The binder covers a surface of strands and loops on the bacterial major exported protein, where exposed backbone and polar side chains lie beside small hydrophobic patches. It presents its third and fourth helices to this surface. All structures and outcomes here are computed predictions, not measurements, and real binding may differ.

Target sequence: MAVDMYLELDGVQGESAIKTNAIDIESWSFGMHQQGTGHVATGSGAGKVQVQDISIMKHSDKSTPTLMLKLCKGDHIAKGKIVVRKAGGQKPIEYIVVDMEHILITNFQTSGSNAGDLVSESLTLNFAKFKVAYTPQKAEGSGSGKNEMGWDVAKNVTA

Starting binder sequence: DEARRRVRASLRQLIEMARRLPERDDPEVRRAIAALERERRGGLRAVRILRAASILRRKSPDEELQDRAQKIRGMIHELIQ

Predicted complex (target, then binder):
């Protein structure tokens, strides 16, 4: 089953045919882990979680100069969203949604080749807060209950 | 101003931790340390600090370093708001 994936960033326009002004992306990765020790101060009952930056792979589009400039200037992007939805089928359910707040672009790479039509790019996003929502799709095509979480990385609390 | 001084102090601690890592001679770690030292003495450019700190977090499982780097991440986001 194929999925469509796109990225929205405040103040950045892409060329997505799926979502107006969004950036079509090829892949993304995101991770977190907890150390598992009982040593940390546990006022909220949870240990400390280590949250990675989100890595994005895309092809060049009209967002490319804007993203480069925001990195060069160190511009703060207020909000961003990664959407993964099922391609084709009956209803375009947003299967996974990752919201981010207070974003800085911390890395940008663009690479061209005379052997291909498209220029490949990568970027990393650092953020202060994020939310993840998952919406399962039942076999008959209807959505079912959304399950979500949010975390304030800076304050180490539920968001 | 006070916030900037706290960031500089926290960066100093992170740099000292990173210099004691088993991975300290990894070229990427050495470059991250140099970048953090440059920012500690300079303008505290958010993107450069966050990138270097993220490199250190990726390269080392050391719990105290991970905690310090994540604290600096929070401090930087507060500073630029």
């Amino acid at each position: 089953m194929a999925v469509d994936m796109y990225l929205e960033l405040d103040g950045v326009q892409g060329e997505s045919a799926i979502k107006t002004n969004a950036i079509d992306i090829e892949s993304w990765s995101f991770g977190m882990h907890q150390q598992g020790t009982g040593h940390v101060a546990t006022g909220s009952g949870a240990g400390k979680v280590q949250v990675q930056d989100i890595s994005i792979m895309k092809h060049s589009d009209k967002s490319t100069p804007t993203l480069m400039l925001k990195l060069c200037k160190g511009d703060h992007i207020a909000k961003g969203k990664i959407v993964v939805r099922k391609a084709g089928g009956q209803k375009p359910i947003e299967y996974i949604v990752v919201d981010m707040e207070h974003i800085l672009i911390t890395n940008f790479q663009t690479s061209g080749s005379n052997a291909g039509d498209l220029v490949s790019e990568s970027l990393t996003l650092n953020f202060a807060k994020f939310k993840v929502a998952y919406t399962p799709q039942k076999a008959e095509g209807s959505g079912s209950g959304k399950n979500e979480m949010g975390w304030d990385v800076a304050k180490n609390v539920t968001a | 101003d006070e916030a900037r001084r706290r960031v500089r102090a926290s960066l100093r601690q992170l740099i000292e931790m990173a210099r004691r890592l088993p991975e300290r001679d990894d070229p990427e770690v050495r470059r991250a340390i140099a970048a953090l030292e440059r920012e500690r003495r300079g303008g505290l450019r958010a993107v450069r600090i966050l990138r270097a700190a993220s490199i250190l977090r990726r390269k080392s499982p050391d719990e105290e370093l991970q905690d310090r780097a994540q604290k600096i991440r929070g401090m930087i986001h507060e500073l630029i708001q």

Each mutant is made from the best design so far, the incumbent, and compared with it. All changes are in the binder.

## Mutant 1: position 74

What does G74M do in helix 4? The mutant scores below the starting design and is dropped. Binder G74 only grazes target A154, and with methionine there the binder cannot be placed reliably. A long side chain may not fit where the helix passes this target loop.

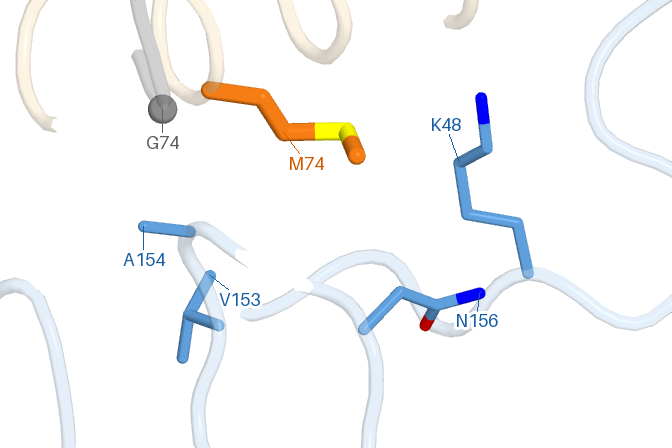
G74M near target K48, V153 and A154, with the old side chain in gray, the new one in orange and target residues in blue. Here and below, any dashes link polar atoms that lie close in one sampled model; some don't hold up in repeat predictions, and the text doesn't count them.

## Mutant 2: positions 57, 73 and 81

How do R57F, R73Q and Q81R fare together? Predicted affinity decreases, so the starting design stays. Binder R57, in helix 3, hydrogen-bonds to the target's V51 backbone. R73, in helix 4, bonds to target N126 and the V51 and F127 backbones, while the terminal Q81 rests against target H102. The mutant's position is uncertain. Losing the arginines' hydrogen bonds is a plausible cause, but no change is isolated.

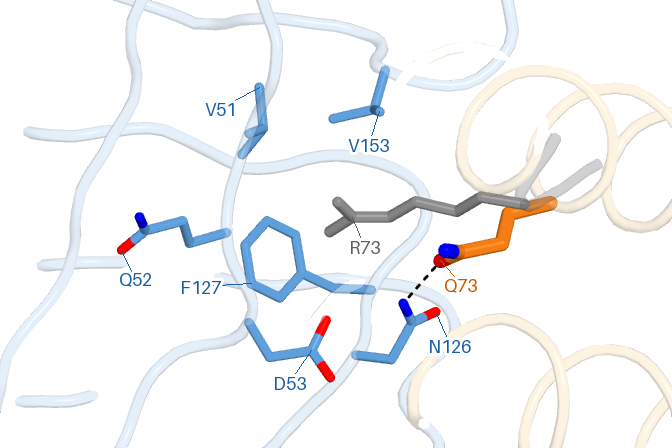
R73Q with target V51, D53, N126 and F127.

## Mutant 3: position 67

Does D67N, in helix 4, make a difference? It ranks about level with the incumbent and is not kept. Aspartate and asparagine both hydrogen-bond to target Q50, which suggests that this contact does not need a negative charge.

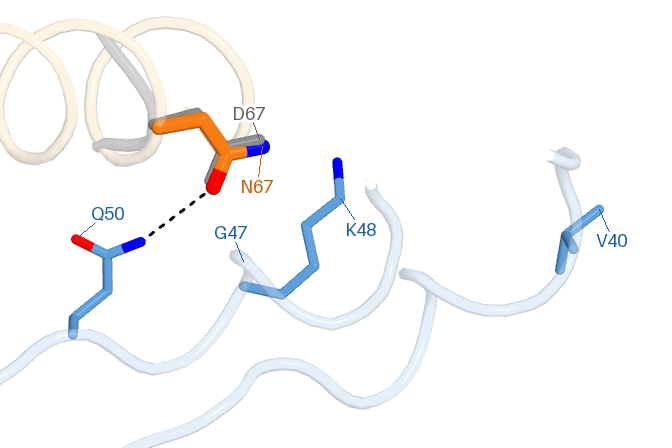
D67N with target K48 and Q50.

## Mutant 4: position 66

What comes of Q66K, also in helix 4? It brings a predicted gain and becomes the incumbent. Binder Q66 lies against target Q50. Lysine keeps that contact, reaches target H33 and hydrogen-bonds to Q50 through its own backbone. Binder E63 also gains a bond to target H33, while R57 loses its bond to the target's V51 backbone. The longer side chain may help settle this end of the helix against the target's loops.

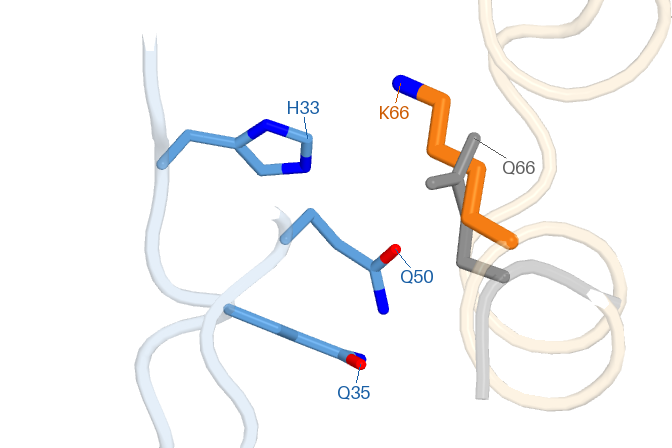
Q66K with target H33, Q35 and Q50.

## Mutant 5: position 63

How does E63Y, at the start of helix 4, compare? It underperforms in silico and is set aside. Glutamate hydrogen-bonds to target H33 and leans on Q35, whereas the tyrosine mutant yields no dependable model of the complex. The contacts therefore leave the cause open.

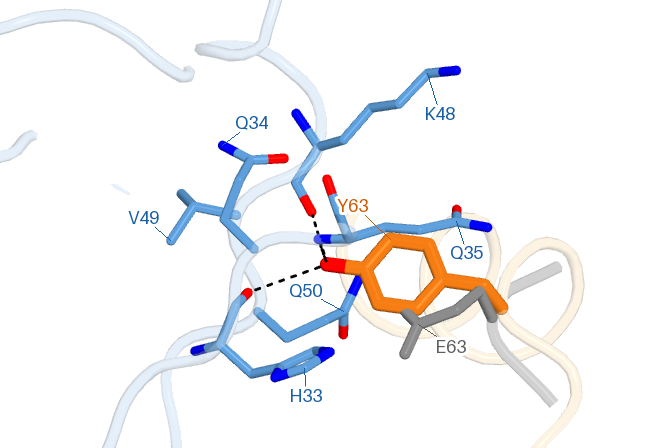
E63Y with target H33, Q35 and Q50.

## Mutant 6: positions 67, 74 and 77

What happens when helix 4 takes D67W, G74W and H77L? The predicted loss is large, and the incumbent stands. Binder D67 hydrogen-bonds to target Q50, and G74 brushes target A154. Binder H77 bonds to target H102 and N126 while resting on F127 and A128. No convincing arrangement emerges for the mutant. Leucine cannot replace histidine's hydrogen bonds and the tryptophans may crowd the interface, though these effects cannot be separated.

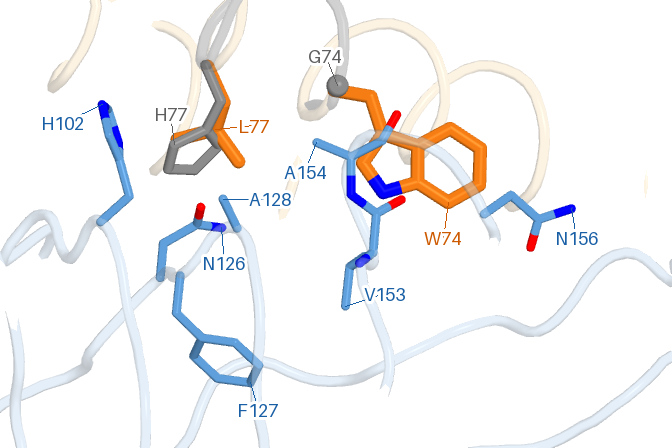
G74W and H77L laid onto the earlier design's pose, with target H102, N126, F127 and A154.

## Mutant 7: positions 51, 57 and 80

Where do R51L, R57Q and I80S leave the design? It ranks far lower, and none is kept. In the incumbent's helix 3, R51 touches target T106 and hydrogen-bonds to N107, and R57 forms a salt bridge with target D53. I80, in helix 4, sits against target H102 and L104. The mutant has no reliable placement, perhaps because it gives up charged and hydrophobic contacts at once.

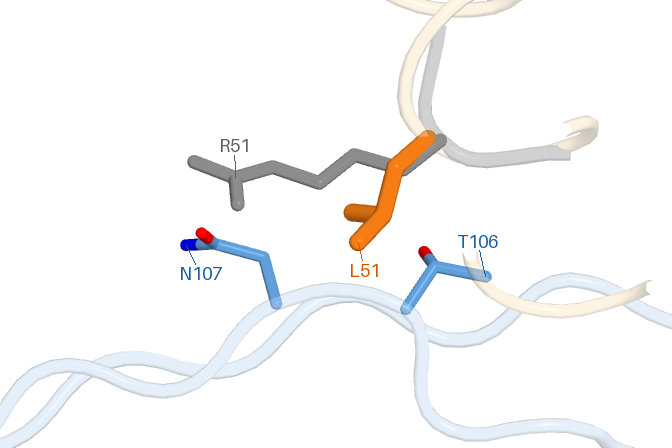
R51L laid onto the earlier design's pose, with target T106 and N107.

## Mutant 8: positions 7, 53 and 66

What is the effect of V7A, A53N and K66Q? Predicted affinity decreases sharply, so the incumbent remains. Binder V7, in helix 1, and A53, in helix 3, have no lasting contact with the target. K66Q removes the lysine that meets target H33 and Q50. The mutant's docking is unresolved. Undoing the earlier gain probably contributes, and the other changes might disturb the binder's own fold.

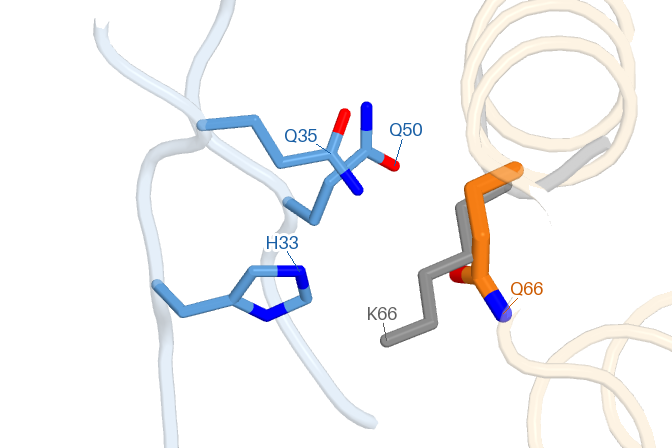
K66Q with target H33, Q35 and Q50.

## Mutant 9: position 54

How does the design respond to S54A in helix 3? It scores below the incumbent, and serine stays. The serine hydroxyl hydrogen-bonds to target D53, which alanine merely skims. Since the change removes only that hydroxyl, the missing bond is the likely cause.

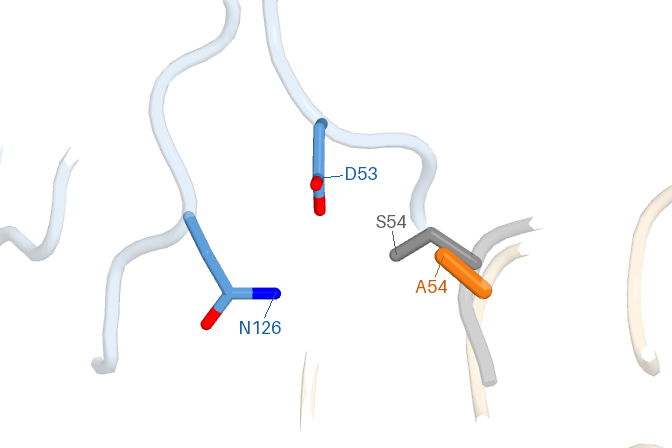
S54A with target D53 and N126.

## Mutant 10: position 81

What does Q81S do at the binder's C terminus? It outperforms the incumbent in silico and replaces it. Both glutamine and serine make only glancing contact with target H102, so local contacts do not explain the result. Farther away, binder R57 regains its hydrogen bond to the target's V51 backbone, possibly through a small shift in seating.

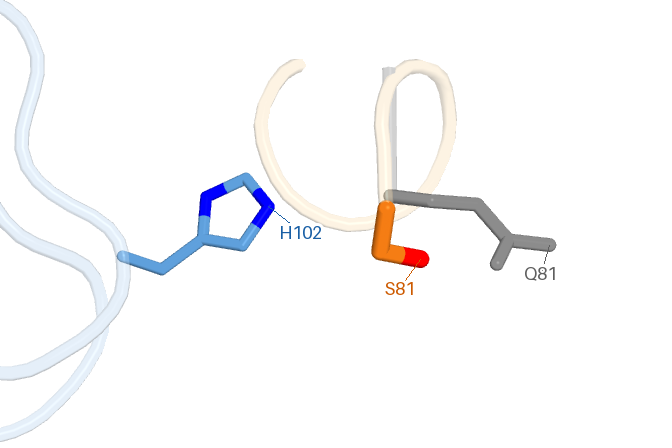
Q81S with target H102.

## Mutant 11: positions 51, 63 and 67

What follows from combining R51W, E63Y and D67N? Predicted affinity increases, and all three carry forward. Where binder E63 bonds to target H33 and touches Q35, Y63 hydrogen-bonds to the backbone of both and lies against target Q35 and Q50. N67 preserves the bond to target Q50. W51 gives up arginine's bond to target N107 and only grazes T106. The bonds from binder R57 to target V51 and from the binder's K66 backbone to target Q50 also disappear.

Tyrosine's broad ring and hydroxyl seem to suit these loops, yet E63Y alone ranks lower in mutant 5, and D67N alone is neutral. The gain may depend on the combination or on the binder now carrying S81.

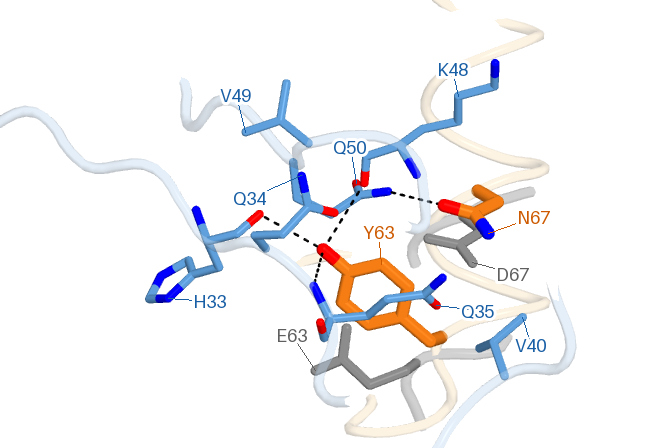
E63Y and D67N with target H33, Q35, K48 and Q50.

## Mutant 12: positions 66, 70 and 77

How do K66L, Q70T and H77F play out in helix 4? The mutant scores far below the incumbent and is discarded. Binder K66 touches target Q50, and Q70 hydrogen-bonds to the target's V49 and V51 backbones. Binder H77 bonds to target N126 and the H102 backbone. The new complex is too uncertain to read. Threonine is probably too short to stand in for glutamine, and phenylalanine lacks histidine's bonding nitrogens, but any of the changes could contribute.

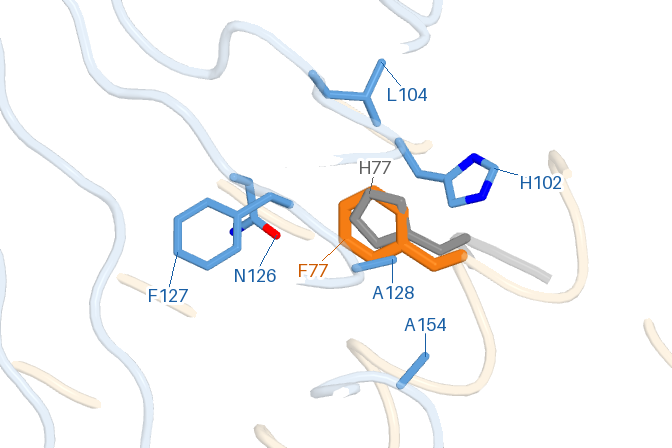
H77F with target H102, N126, F127 and A128.

## Mutant 13: position 67

What does N67A do alone? It causes a large predicted loss, so asparagine stays in helix 4. Alanine cannot make the side-chain hydrogen bond to target Q50, and the binder no longer finds a well-defined position. Given that aspartate and asparagine perform alike, a polar partner for Q50 appears to be what matters.

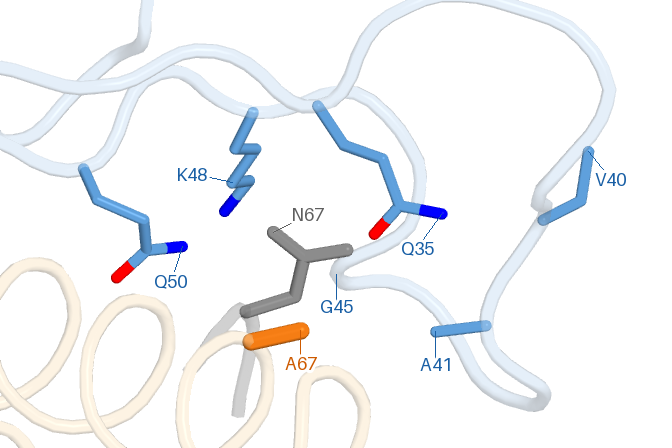
N67A with target Q35, K48 and Q50.

## Mutant 14: positions 64, 67 and 73

Where does a helix 4 bearing E64Q, N67K and R73F rank? Far lower, leaving the incumbent in place. Binder E64 makes no consistent target contact, but N67 bonds to target Q50. Binder R73 pairs with target D53 and hydrogen-bonds to V51, N126 and F127. The mutant cannot be docked with confidence. Phenylalanine can supply none of arginine's polar contacts, and lysine may fit poorly near target K48, although neither is tested alone.

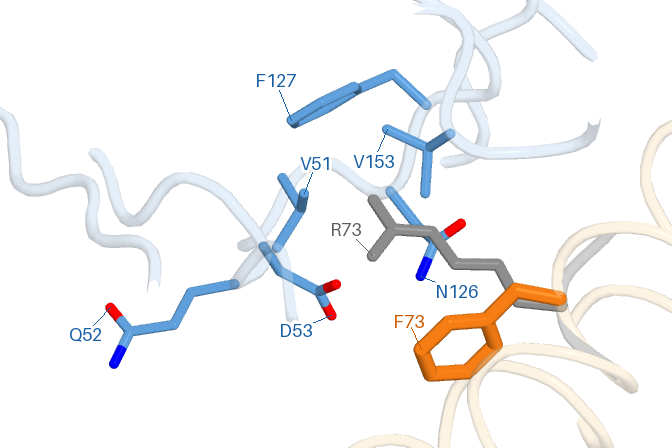
R73F laid onto the earlier design's pose, with target V51, D53, N126 and F127.

## Mutant 15: positions 53, 61 and 68

What do A53N, P61G and R68L do together? The mutant ranks higher and becomes the incumbent. The positions lie in helix 3, the following loop and helix 4, and none holds a target contact before or after. Binder R57 recovers its bond to the target's V51 backbone, so the changes may act indirectly by adjusting how the helices sit. A53N also appears in the far lower-ranking mutant 8, and its own effect is unknown.

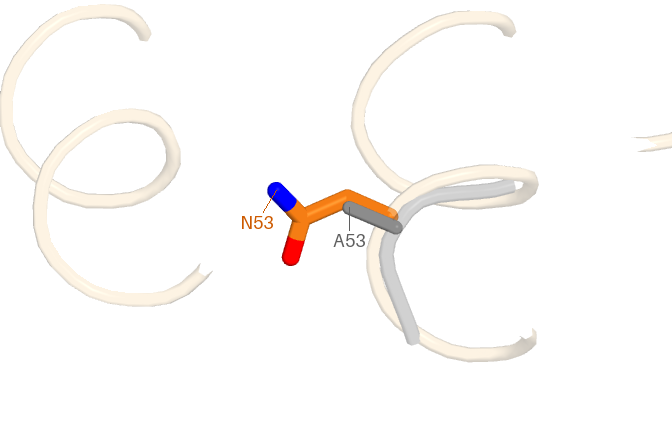
A53N, with no target residue near enough to be drawn.

## Mutant 16: position 73

How does R73Y fare in helix 4? It underperforms heavily in silico, and arginine stays. Tyrosine still bonds to the target's F127 backbone and lies against N126 and V153, but loses the salt bridge to target D53 and the hydrogen bonds to V51 and N126. Elsewhere, binder L50 leaves target L104, S54 loses its bond to target D53, and Q70 loses its bond to target V49 while gaining contact with K48. Arginine's charged, branched tip seems to hold the surrounding interface in register.

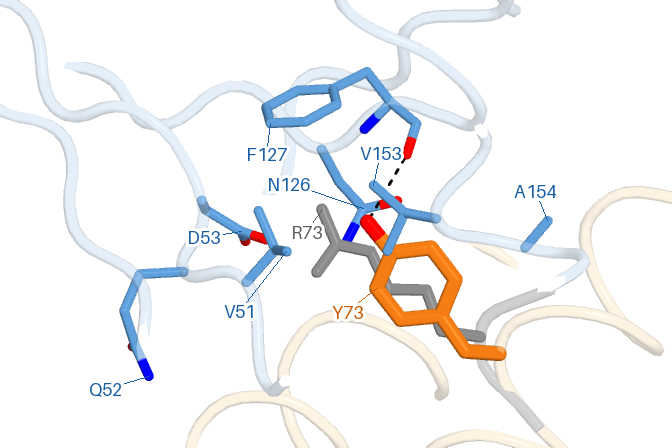
R73Y with target V51, D53, N126, F127 and V153.

## The resulting design

Mutant 15 is the overall best and ranks far higher than the start, with a confidently predicted interface. It carries R51W, A53N, P61G, E63Y, Q66K, D67N, R68L and Q81S.

Final binder sequence: DEARRRVRASLRQLIEMARRLPERDDPEVRRAIAALERERRGGLRAVRILWANSILRRKSGDYELKNLAQKIRGMIHELIS

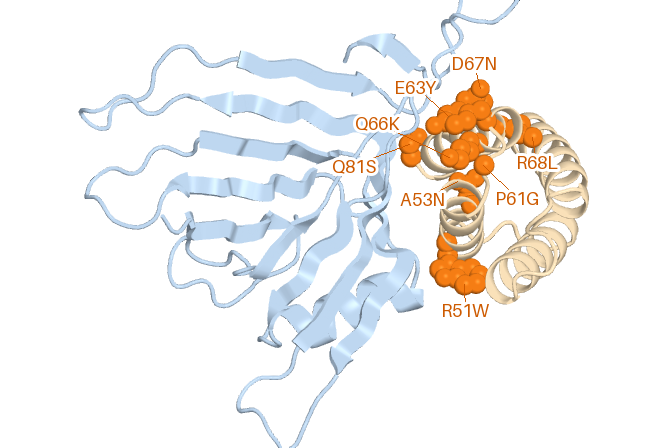
The whole final complex, with the target in pale blue, the binder in pale orange and side chains that differ from the start as orange spheres.

## What this target wants

The predictions favor polar side chains that meet the target's exposed backbone and its Q50, D53 and N126. Single changes give the clearest support for arginine at binder position 73, asparagine or aspartate at 67, serine at 54 and lysine at 66. Serine is also favored at 81, for unclear reasons.

The modelled interface further relies on binder Q70, H77 and R57 for hydrogen bonds to the target's backbone, and on hydrophobic L50 and I80 to cover target L104, though none is tested alone. Tyrosine at binder position 63 is favored only alongside other changes.

The predictions argue against bulk at binder position 74, an aromatic ring in place of R73, and alanine at 54 or 67. More broadly, they disfavor trading the hydrogen-bonding side chains in the middle of helix 4 for hydrophobic ones.